# Side-chain swaps in a minibinder against the ribonuclease VapC

The target was VapC, a bacterial ribonuclease, and the binder was a 74-residue miniprotein. All structures and binding outcomes here came from computational prediction, and none was measured experimentally.

Target sequence: MATYLLDTTVFSLLVKEHPGVRAGLATLELTHRIVICTVVRGEVLYGLELMARGKKRQDLETKIMDLFSSLPCEPIPENAGDHYARIKRETERRGARLDENDLWIAATAVSLGAILVTTDSDFQRVLGLKMENWL

Starting binder sequence: MTKKEKARHVLRRLRKILPPDSPEFRELARLLREYARKKDPTVVIVRIFQLLSRVSVSHPGDEDELDSIFRELA

Folding the sequences together gives this model.
């Protein structure tokens, strides 16, 4: 039984009906879980805040909120703090810094034992992180 | 097979394993109509996935049938 955590880019591609996301979904079993996390939700909603008001923004917001109602949103687990500290120090020592939001997404994925679904190869620098690229 | 034909086929299979008056069956039927209508049904497929993953079935093999149904749609 596997948990798949979508990062912000992959969530956005799902909203856009990207065929790579559909192909990734086709590989799943019904015992698998698909989730987002607090940081991803925050980044998605911030992206909406940056858009000019109008029908385009409103239509997108409706679709995003429908998806939020369907996908569980995992909070940052207490032990993600332990993983954050380790990951941040390890990546700093190697000159391979992740930004703060990516650190928390990675720490959450490790804490949940989840597979991070991402197109960003920077995450491959995180020891102990399972990841897939559906594109 | 067209999306409309897939939706009809899936609905017939679901009738064999879910009570026809159940909230789950009625919601799946509604989502399948949406699936058949839309050019890009990926979001609808996610919603169907989430609902199918919660369905309780009583016979051995029904879980495998639900997985097979999802593969037909995806």
């Amino acid at each position: 039984m596997a948990t798949y955590l979508l990062d912000t880019t992959v969530f956005s591609l799902l909203v856009k009906e990207h065929p790579g996301v559909r192909a990734g979904l086709a590989t799943l079993e019904l015992t698998h879980r698909i989730v987002i996390c607090t940081v991803v939700r925050g980044e998605v909603l911030y992206g909406l805040e940056l858009m000019a008001r109008g029908k385009k923004r409103q239509d997108l917001e409706t679709k995003i909120m429908d998806l939020f109602s369907s996908l569980p949103c995992e909070p940052i687990p207490e032990n993600a703090g332990d993983h954050y500290a380790r990951i941040k120090r390890e990546t700093e020592r190697r000159g391979a810094r992740l930004d703060e939001n990516d650190l928390w997404i990675a720490a959450t994925a490790v804490s949940l034992g989840a597979i991070l679904v991402t197109t960003d190869s920077d995450f491959q620098r995180v020891l102990g992180l399972k990841m897939e690229n559906w594109l | 097979m067209t999306k409309k034909e897939k939706a009809r086929h899936v609905l017939r299979r679901l009738r064999k394993i879910l009570p026809p008056d159940s909230p789950e069956f009625r919601e799946l039927a509604r989502l399948l109509r949406e699936y058949a209508r839309k050019k890009d049904p990926t979001v609808v497929i996610v919603r169907i996935f989430q609902l199918l993953s919660r369905v309780s079935v009583s016979h051995p093999g029904d879980e495998d049938e639900l997985d097979s149904i999802f593969r037909e749609l995806a």

The site on the target combined a hydrophobic surface (L14, L25, L67, L71) with a loop and strand running from L28 to V35. Along its borders lay the charged E17, R22, K63 and D66. The starting binder met it mainly through helix 3, assisted by helix 4 and adjoining loop residues.

Each trial was built on, and compared with, the best design so far, called the parent. Swaps always refer to the binder.

## Trial 1. D40E/V43P/Q50Y

D40E/V43P/Q50Y was predicted to strengthen binding. In the loop before helix 3, the longer E40 kept its contact with target E17 and reached K63 to form a salt bridge. Early in that helix, where proline is readily accommodated, P43 packed against target D66 and L67, giving up valine's contacts with L14 and E17. Y50 preserved glutamine's hydrogen bond to the target I34 backbone, and its ring lay against I34 and P72. Binder K38 also paired with target D66. The credit could not be divided, and all three swaps were carried forward.

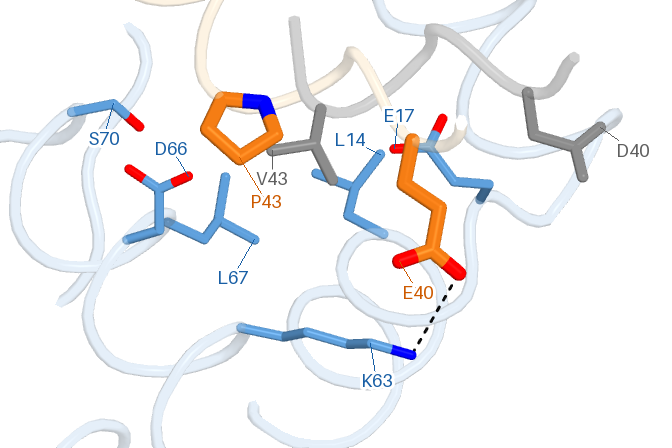
V43P and D40E near target E17, K63, D66 and L67, with old side chains gray, new ones orange and target residues blue. In every panel, a dashed line is a polar contact in that particular model; the text counts only contacts that most of the models share.

## Trial 2. D67S/F70M

With D67S/F70M, computed binding went down. Both positions lay in helix 4, facing target L30. The short serine lost aspartate's hydrogen bond to the L30 backbone, while methionine kept phenylalanine's contact with L30 but not with L25. Either loss may have loosened this helix's hold, and the parent was retained.

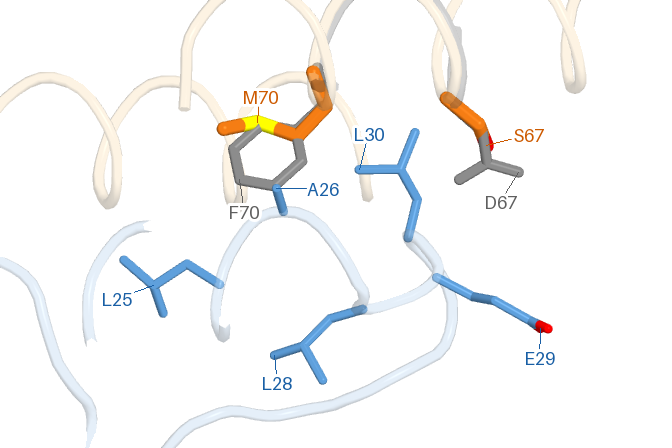
F70M and D67S beside target L25 and L30.

## Trial 3. L52K/L66I

Predicted binding was much weaker for L52K/L66I, and no reliable pose emerged. In the parent, L52 of helix 3 rested against target L30, which binder L66 of helix 4 only grazed. A charge beside that leucine, or a β-branched residue disturbing helix 4, could have been responsible. Neither swap was kept.

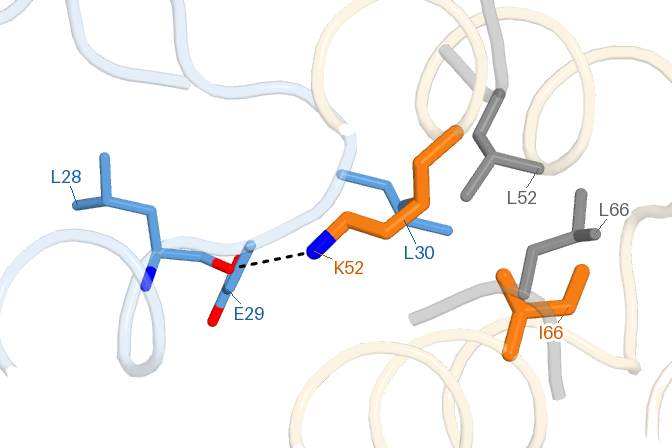
L52K and L66I near target L28, E29 and L30.

## Trial 4. K38R/P41I

The K38R/P41I variant was predicted to bind better and became the parent. In the loop, R38 maintained lysine's salt bridge with target D66. At the start of helix 3, proline had scarcely reached the target, whereas I41 packed against R22 and made a backbone hydrogen bond to E17. Replacing proline frees a backbone NH, which may explain that bond. The gain came despite lost contacts elsewhere, including binder F70 with target L25.

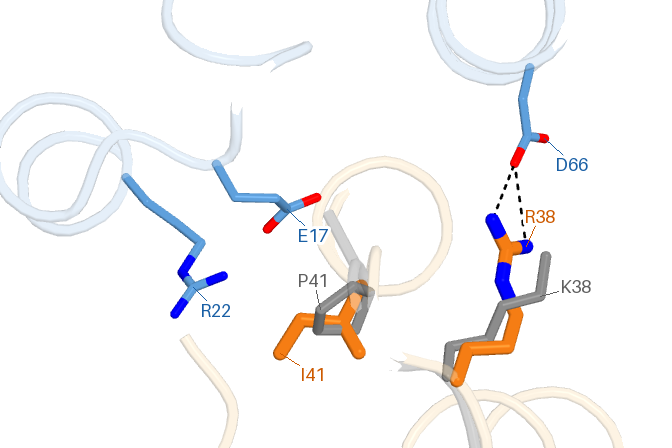
P41I and K38R with target E17, R22 and D66.

## Trial 5. P43V/F49V

P43V/F49V was computed to be strongly unfavorable, leaving the binder's placement uncertain, and was discarded. P43 had lain against target D66 and L67, and F49, in helix 3, against L28, E29, L30, H32 and I34. Since valine at 43 had been compatible with docking in the starting design, the likelier cause was removal of the broad ring at 49.

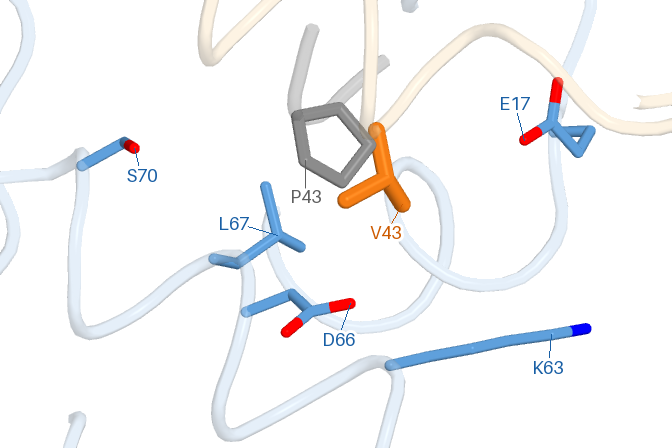
P43V near target E17, D66 and L67.

## Trial 6. E40V/V46Y/R47F

Computed binding fell sharply with E40V/V46Y/R47F, which had no dependable pose and was rejected. The swaps removed the side chains that paired with target K63 (E40) and with D66 (R47). Binder R47, in helix 3, had also hydrogen-bonded to target S69 and the D66 backbone. Tyrosine may additionally have been too bulky where V46 had met target S70 and L71.

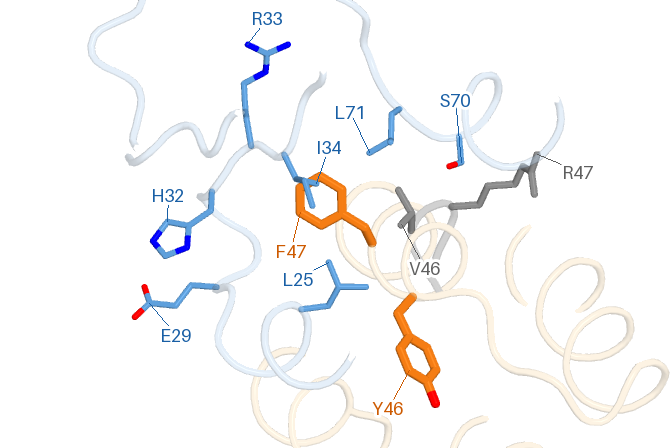
V46Y and R47F laid onto the parent's pose, near target L25, I34, S70 and L71.

## Trial 7. R47L/F70Y

R47L/F70Y was predicted to weaken binding greatly, and the complex could not be modelled with confidence. Leucine could supply neither arginine's charge nor its hydrogen bonds to target D66 and S69. Tyrosine added a hydroxyl to the ring that had touched target L30. Loss of the polar anchor seemed the more probable cause, though it was not tested alone. The parent stood.

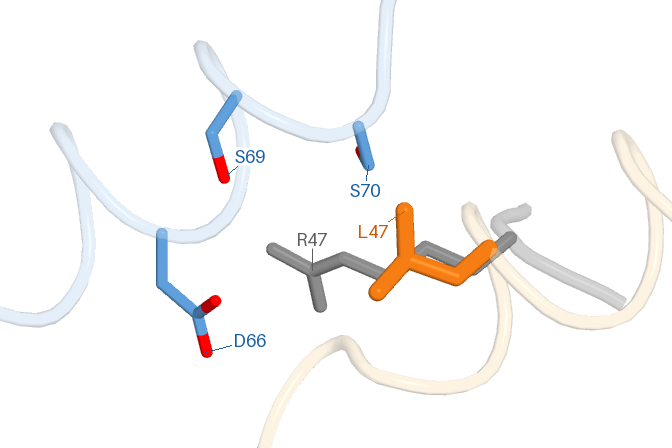
R47L laid onto the parent's pose, beside target D66, S69 and S70.

## Trial 8. V46N/R47Y

For V46N/R47Y, predicted binding was far weaker, with no trustworthy pose. Asparagine put a polar amide where valine had packed against target S70 and L71, and tyrosine lacked the positive charge that had matched D66. Both chemistries plausibly suited the site poorly, and both swaps were dropped.

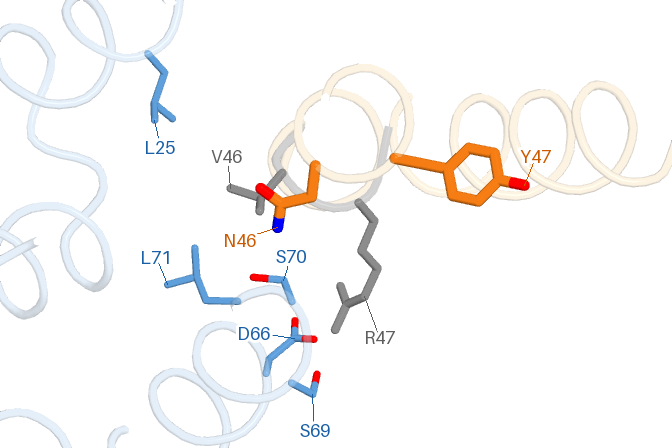
V46N and R47Y laid onto the parent's pose, near target D66, S69, S70 and L71.

## Trial 9. E40D/F70W

E40D/F70W was computed to be unfavorable and was not adopted. The larger W70 kept target L30, reached L25 and hydrogen-bonded to the L28 backbone. D40 still paired with target K63, but the shorter side chain held its negative charge close to E17. That repulsion may have outweighed tryptophan's added contacts.

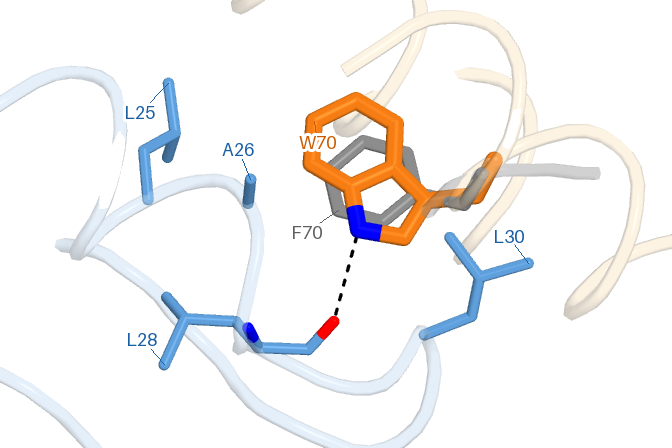
F70W among target L25, A26, L28 and L30.

## Trial 10. R38K/Y50V

With R38K/Y50V, the binder was predicted to bind much worse, so the parent remained. K38 made no stable target contact, and V50 only brushed target S70 and L71, losing tyrosine's hold on I34 and P72. Lysine at 38 had paired with target D66 in an earlier parent, which pointed to position 50 as the main problem.

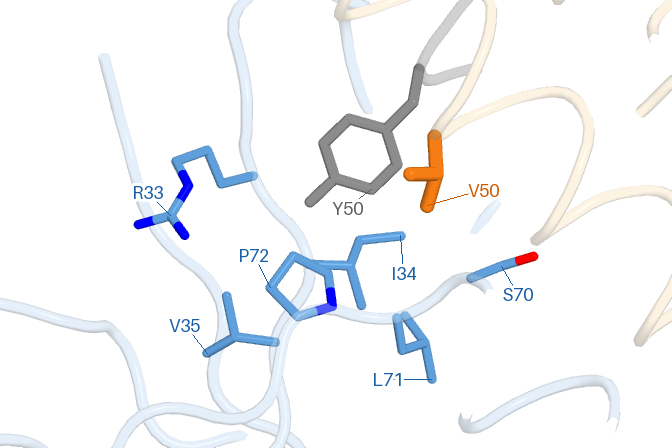
Y50V near target I34, S70, L71 and P72.

## Trial 11. R71M/A74I

R71M/A74I sent computed binding steeply down and was set aside. In helix 4, methionine hardly touched target A26, like the arginine before it. At the C-terminus, I74 added target L25 to alanine's contact with A26. These contacts did not explain the decline.

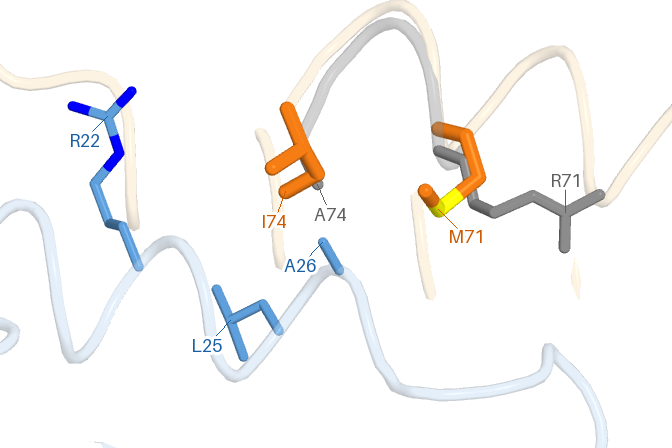
A74I and R71M near target R22, L25 and A26.

## Trial 12. P43L/A74S

Predicted binding was much weaker after P43L/A74S, and neither swap was retained. S74 touched target A26 as alanine had. L43 kept target L67 but exchanged D66 for K63. Meanwhile, binder R38 lost its salt bridge with target D66, and binder E40 came close to the like-charged E17. The larger residue at 43 may have displaced the neighboring loop.

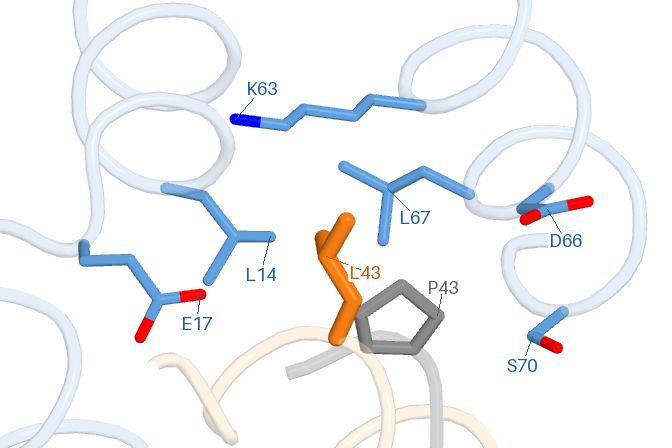
P43L near target E17, K63, D66 and L67.

## Trial 13. F49R/Y50K

The F49R/Y50K pair was computed to be highly unfavorable and was rejected. R49 hydrogen-bonded to the backbone of target E29 and H32, but its packing narrowed to L30 and I34. K50 lost tyrosine's contacts with target I34 and P72 and merely skimmed S70. Flexible, charged chains appeared to be poor substitutes for the rings on this largely nonpolar surface.

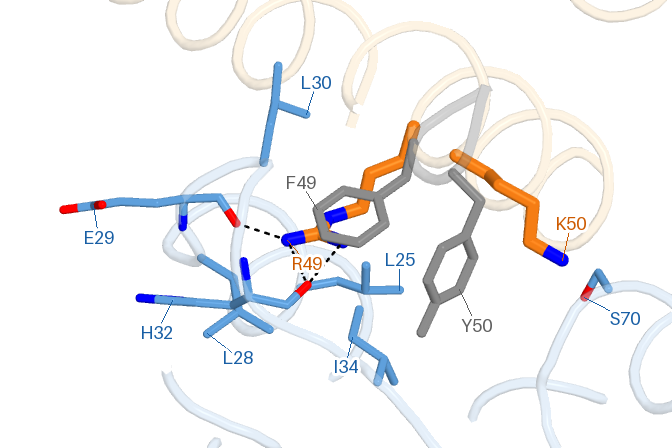
F49R and Y50K near target E29, L30, H32, I34 and S70.

## Trial 14. I41R/V46F/Y50F

I41R/V46F/Y50F was predicted to bind far worse, leaving the parent in place. R41 kept the backbone bond to target E17 but no longer packed against R22, itself positively charged. F46 extended beyond target S70 and L71 to L14, L25, I34 and L67. F50, without a hydroxyl to bond to the I34 backbone, had no persistent target contact. Wider packing at 46 did not offset these losses and may have crowded out the ring at 50.

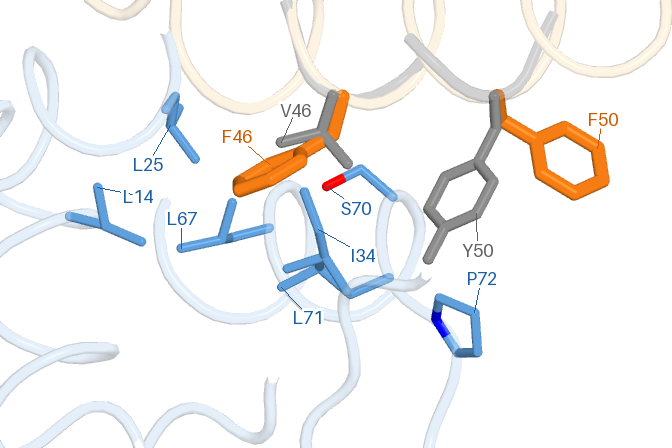
V46F and Y50F among target L14, L25, I34, L67, L71 and P72.

## Trial 15. V46I/D67N

Computed binding went up with V46I/D67N, and both swaps entered the parent. One carbon larger than valine, I46 kept target S70 and L71 and also reached L25. N67 preserved aspartate's packing and hydrogen bond at target L30 without the negative charge. Binder F70 regained contact with target L25. Fuller hydrophobic packing was a plausible reason, although neither swap was isolated.

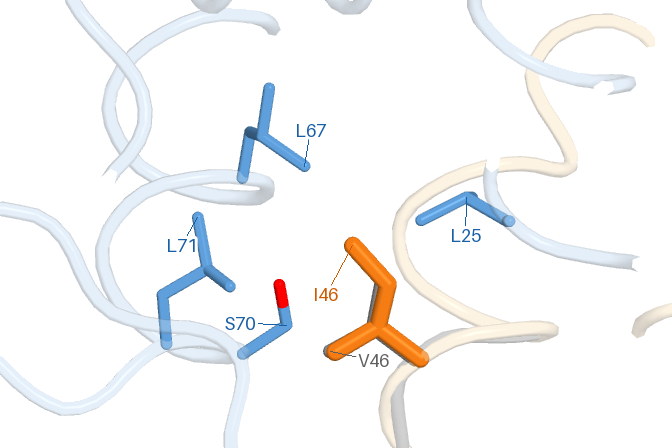
V46I with target L25, L67, S70 and L71.

## Trial 16. R47K/A74V

R47K/A74V left predicted binding essentially unchanged, and the parent was kept. K47 retained the salt bridge with target D66 and the hydrogen bond to S69, losing the bond to the D66 backbone. V74 added target A23 to the existing L25 and A26 contacts. Lysine thus seemed able to do most of arginine's work.

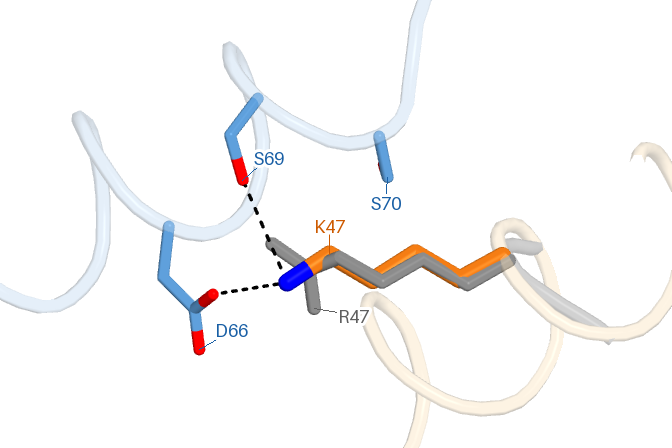
R47K beside target D66, S69 and S70.

## Trial 17. I45D/N67R

I45D/N67R was predicted to weaken binding severely, gave no credible pose and was discarded. In helix 3, I45 had packed against target R22. Aspartate offered a complementary charge, but less nonpolar surface and poorer helix propensity. Arginine may have been too long to reproduce the N67 hydrogen bond to the target L30 backbone.

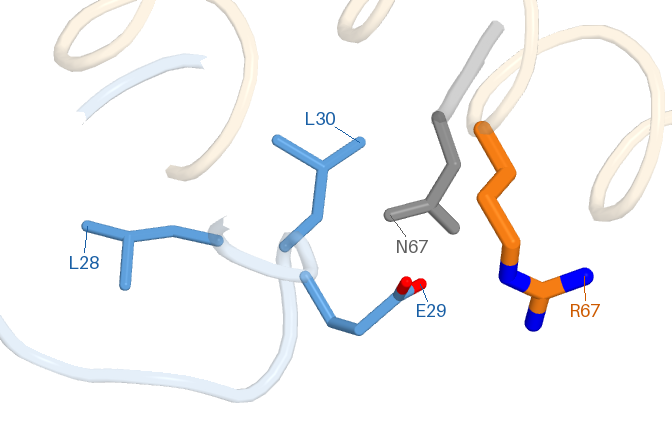
N67R laid onto the parent's pose, near target L28, E29 and L30.

## Trial 18. E40R/P43M

With E40R/P43M, predicted binding was far weaker, and the parent was unchanged. R40 still touched target E17 but faced K63 with a like charge in place of a salt bridge. M43, like leucine earlier, shifted from target D66 to K63, and binder R38 again lost its pairing with D66. Repulsion and extra bulk probably both contributed.

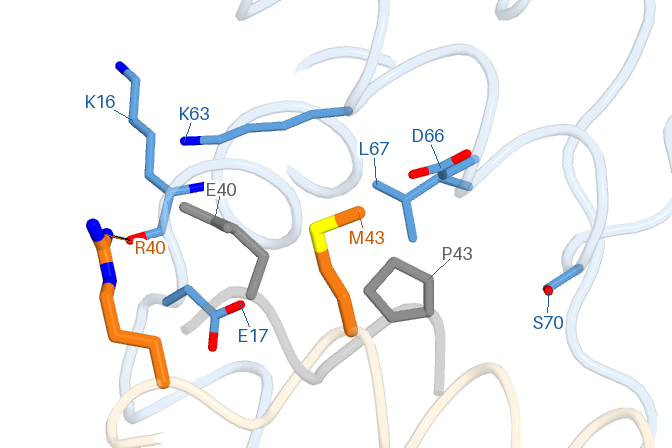
P43M and E40R near target E17, K63, D66 and L67.

## Trial 19. R38M/R71W

R38M/R71W was computed to be very unfavorable, with no confident placement, and was not kept. Methionine could not replace the R38 salt bridge to target D66. Tryptophan introduced a large ring where R71 had only grazed target A26. Either could have mattered, since the earlier variant that replaced R71 had also fared badly.

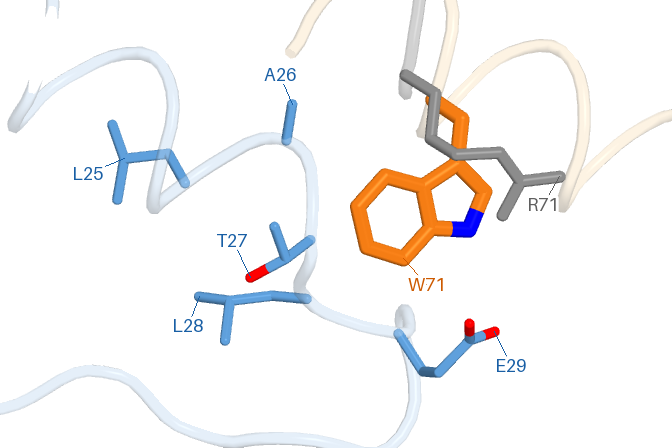
R71W laid onto the parent's pose, near target L25, A26 and L28.

## The final design

The best design overall came from trial 15 and differed from the start by K38R/D40E/P41I/V43P/V46I/Q50Y/D67N. It was predicted to bind far better than the starting binder, with a confidently modelled interface.

Final binder sequence: MTKKEKARHVLRRLRKILPPDSPEFRELARLLREYARRKEITPVIIRIFYLLSRVSVSHPGDEDELNSIFRELA

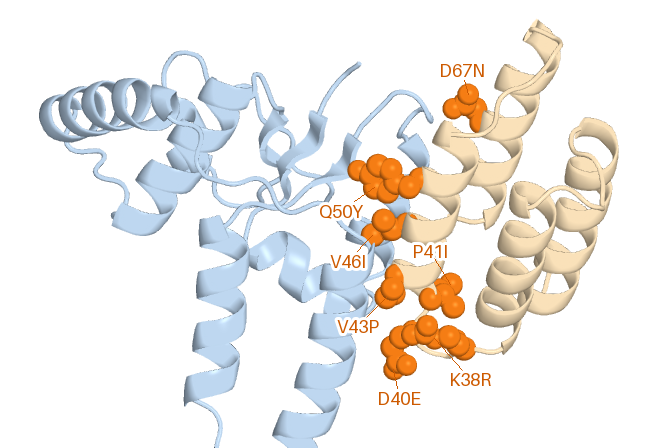
The final complex, with the target pale blue, the binder pale orange and side chains that differ from the start as orange spheres.

## What the predictions favored on this target

Because swaps were always combined, preferences at single positions remained inferences. Helix 3 carried most of the interface. The predictions favored a medium-sized aliphatic residue at binder position 46, against target L25 and L71, and phenylalanine at 49, across the target's L28 to I34 segment. At 50 they favored tyrosine, which could both pack and hydrogen-bond to the I34 backbone. Binder I41 and I45 covered target R22, T42 bonded to E17, and the compact P43 fitted beside D66 and L67.

At the charged border, the favored arrangement was arginine at binder 38 and arginine or lysine at 47, both facing target D66, with glutamate at 40 facing K63. Around target L30, it was the nonpolar binder residues L52 and F70, together with asparagine or aspartate at 67 to bond to the backbone.

The predictions argued against removing the positive charge at binder 47, reversing the charge at 40, or replacing F49, Y50 or R71. They also disfavored long side chains at 43, aromatic or polar ones at 46, and charges at 45 or 52. Added contacts at one position did not reliably pay off when an existing anchor was lost.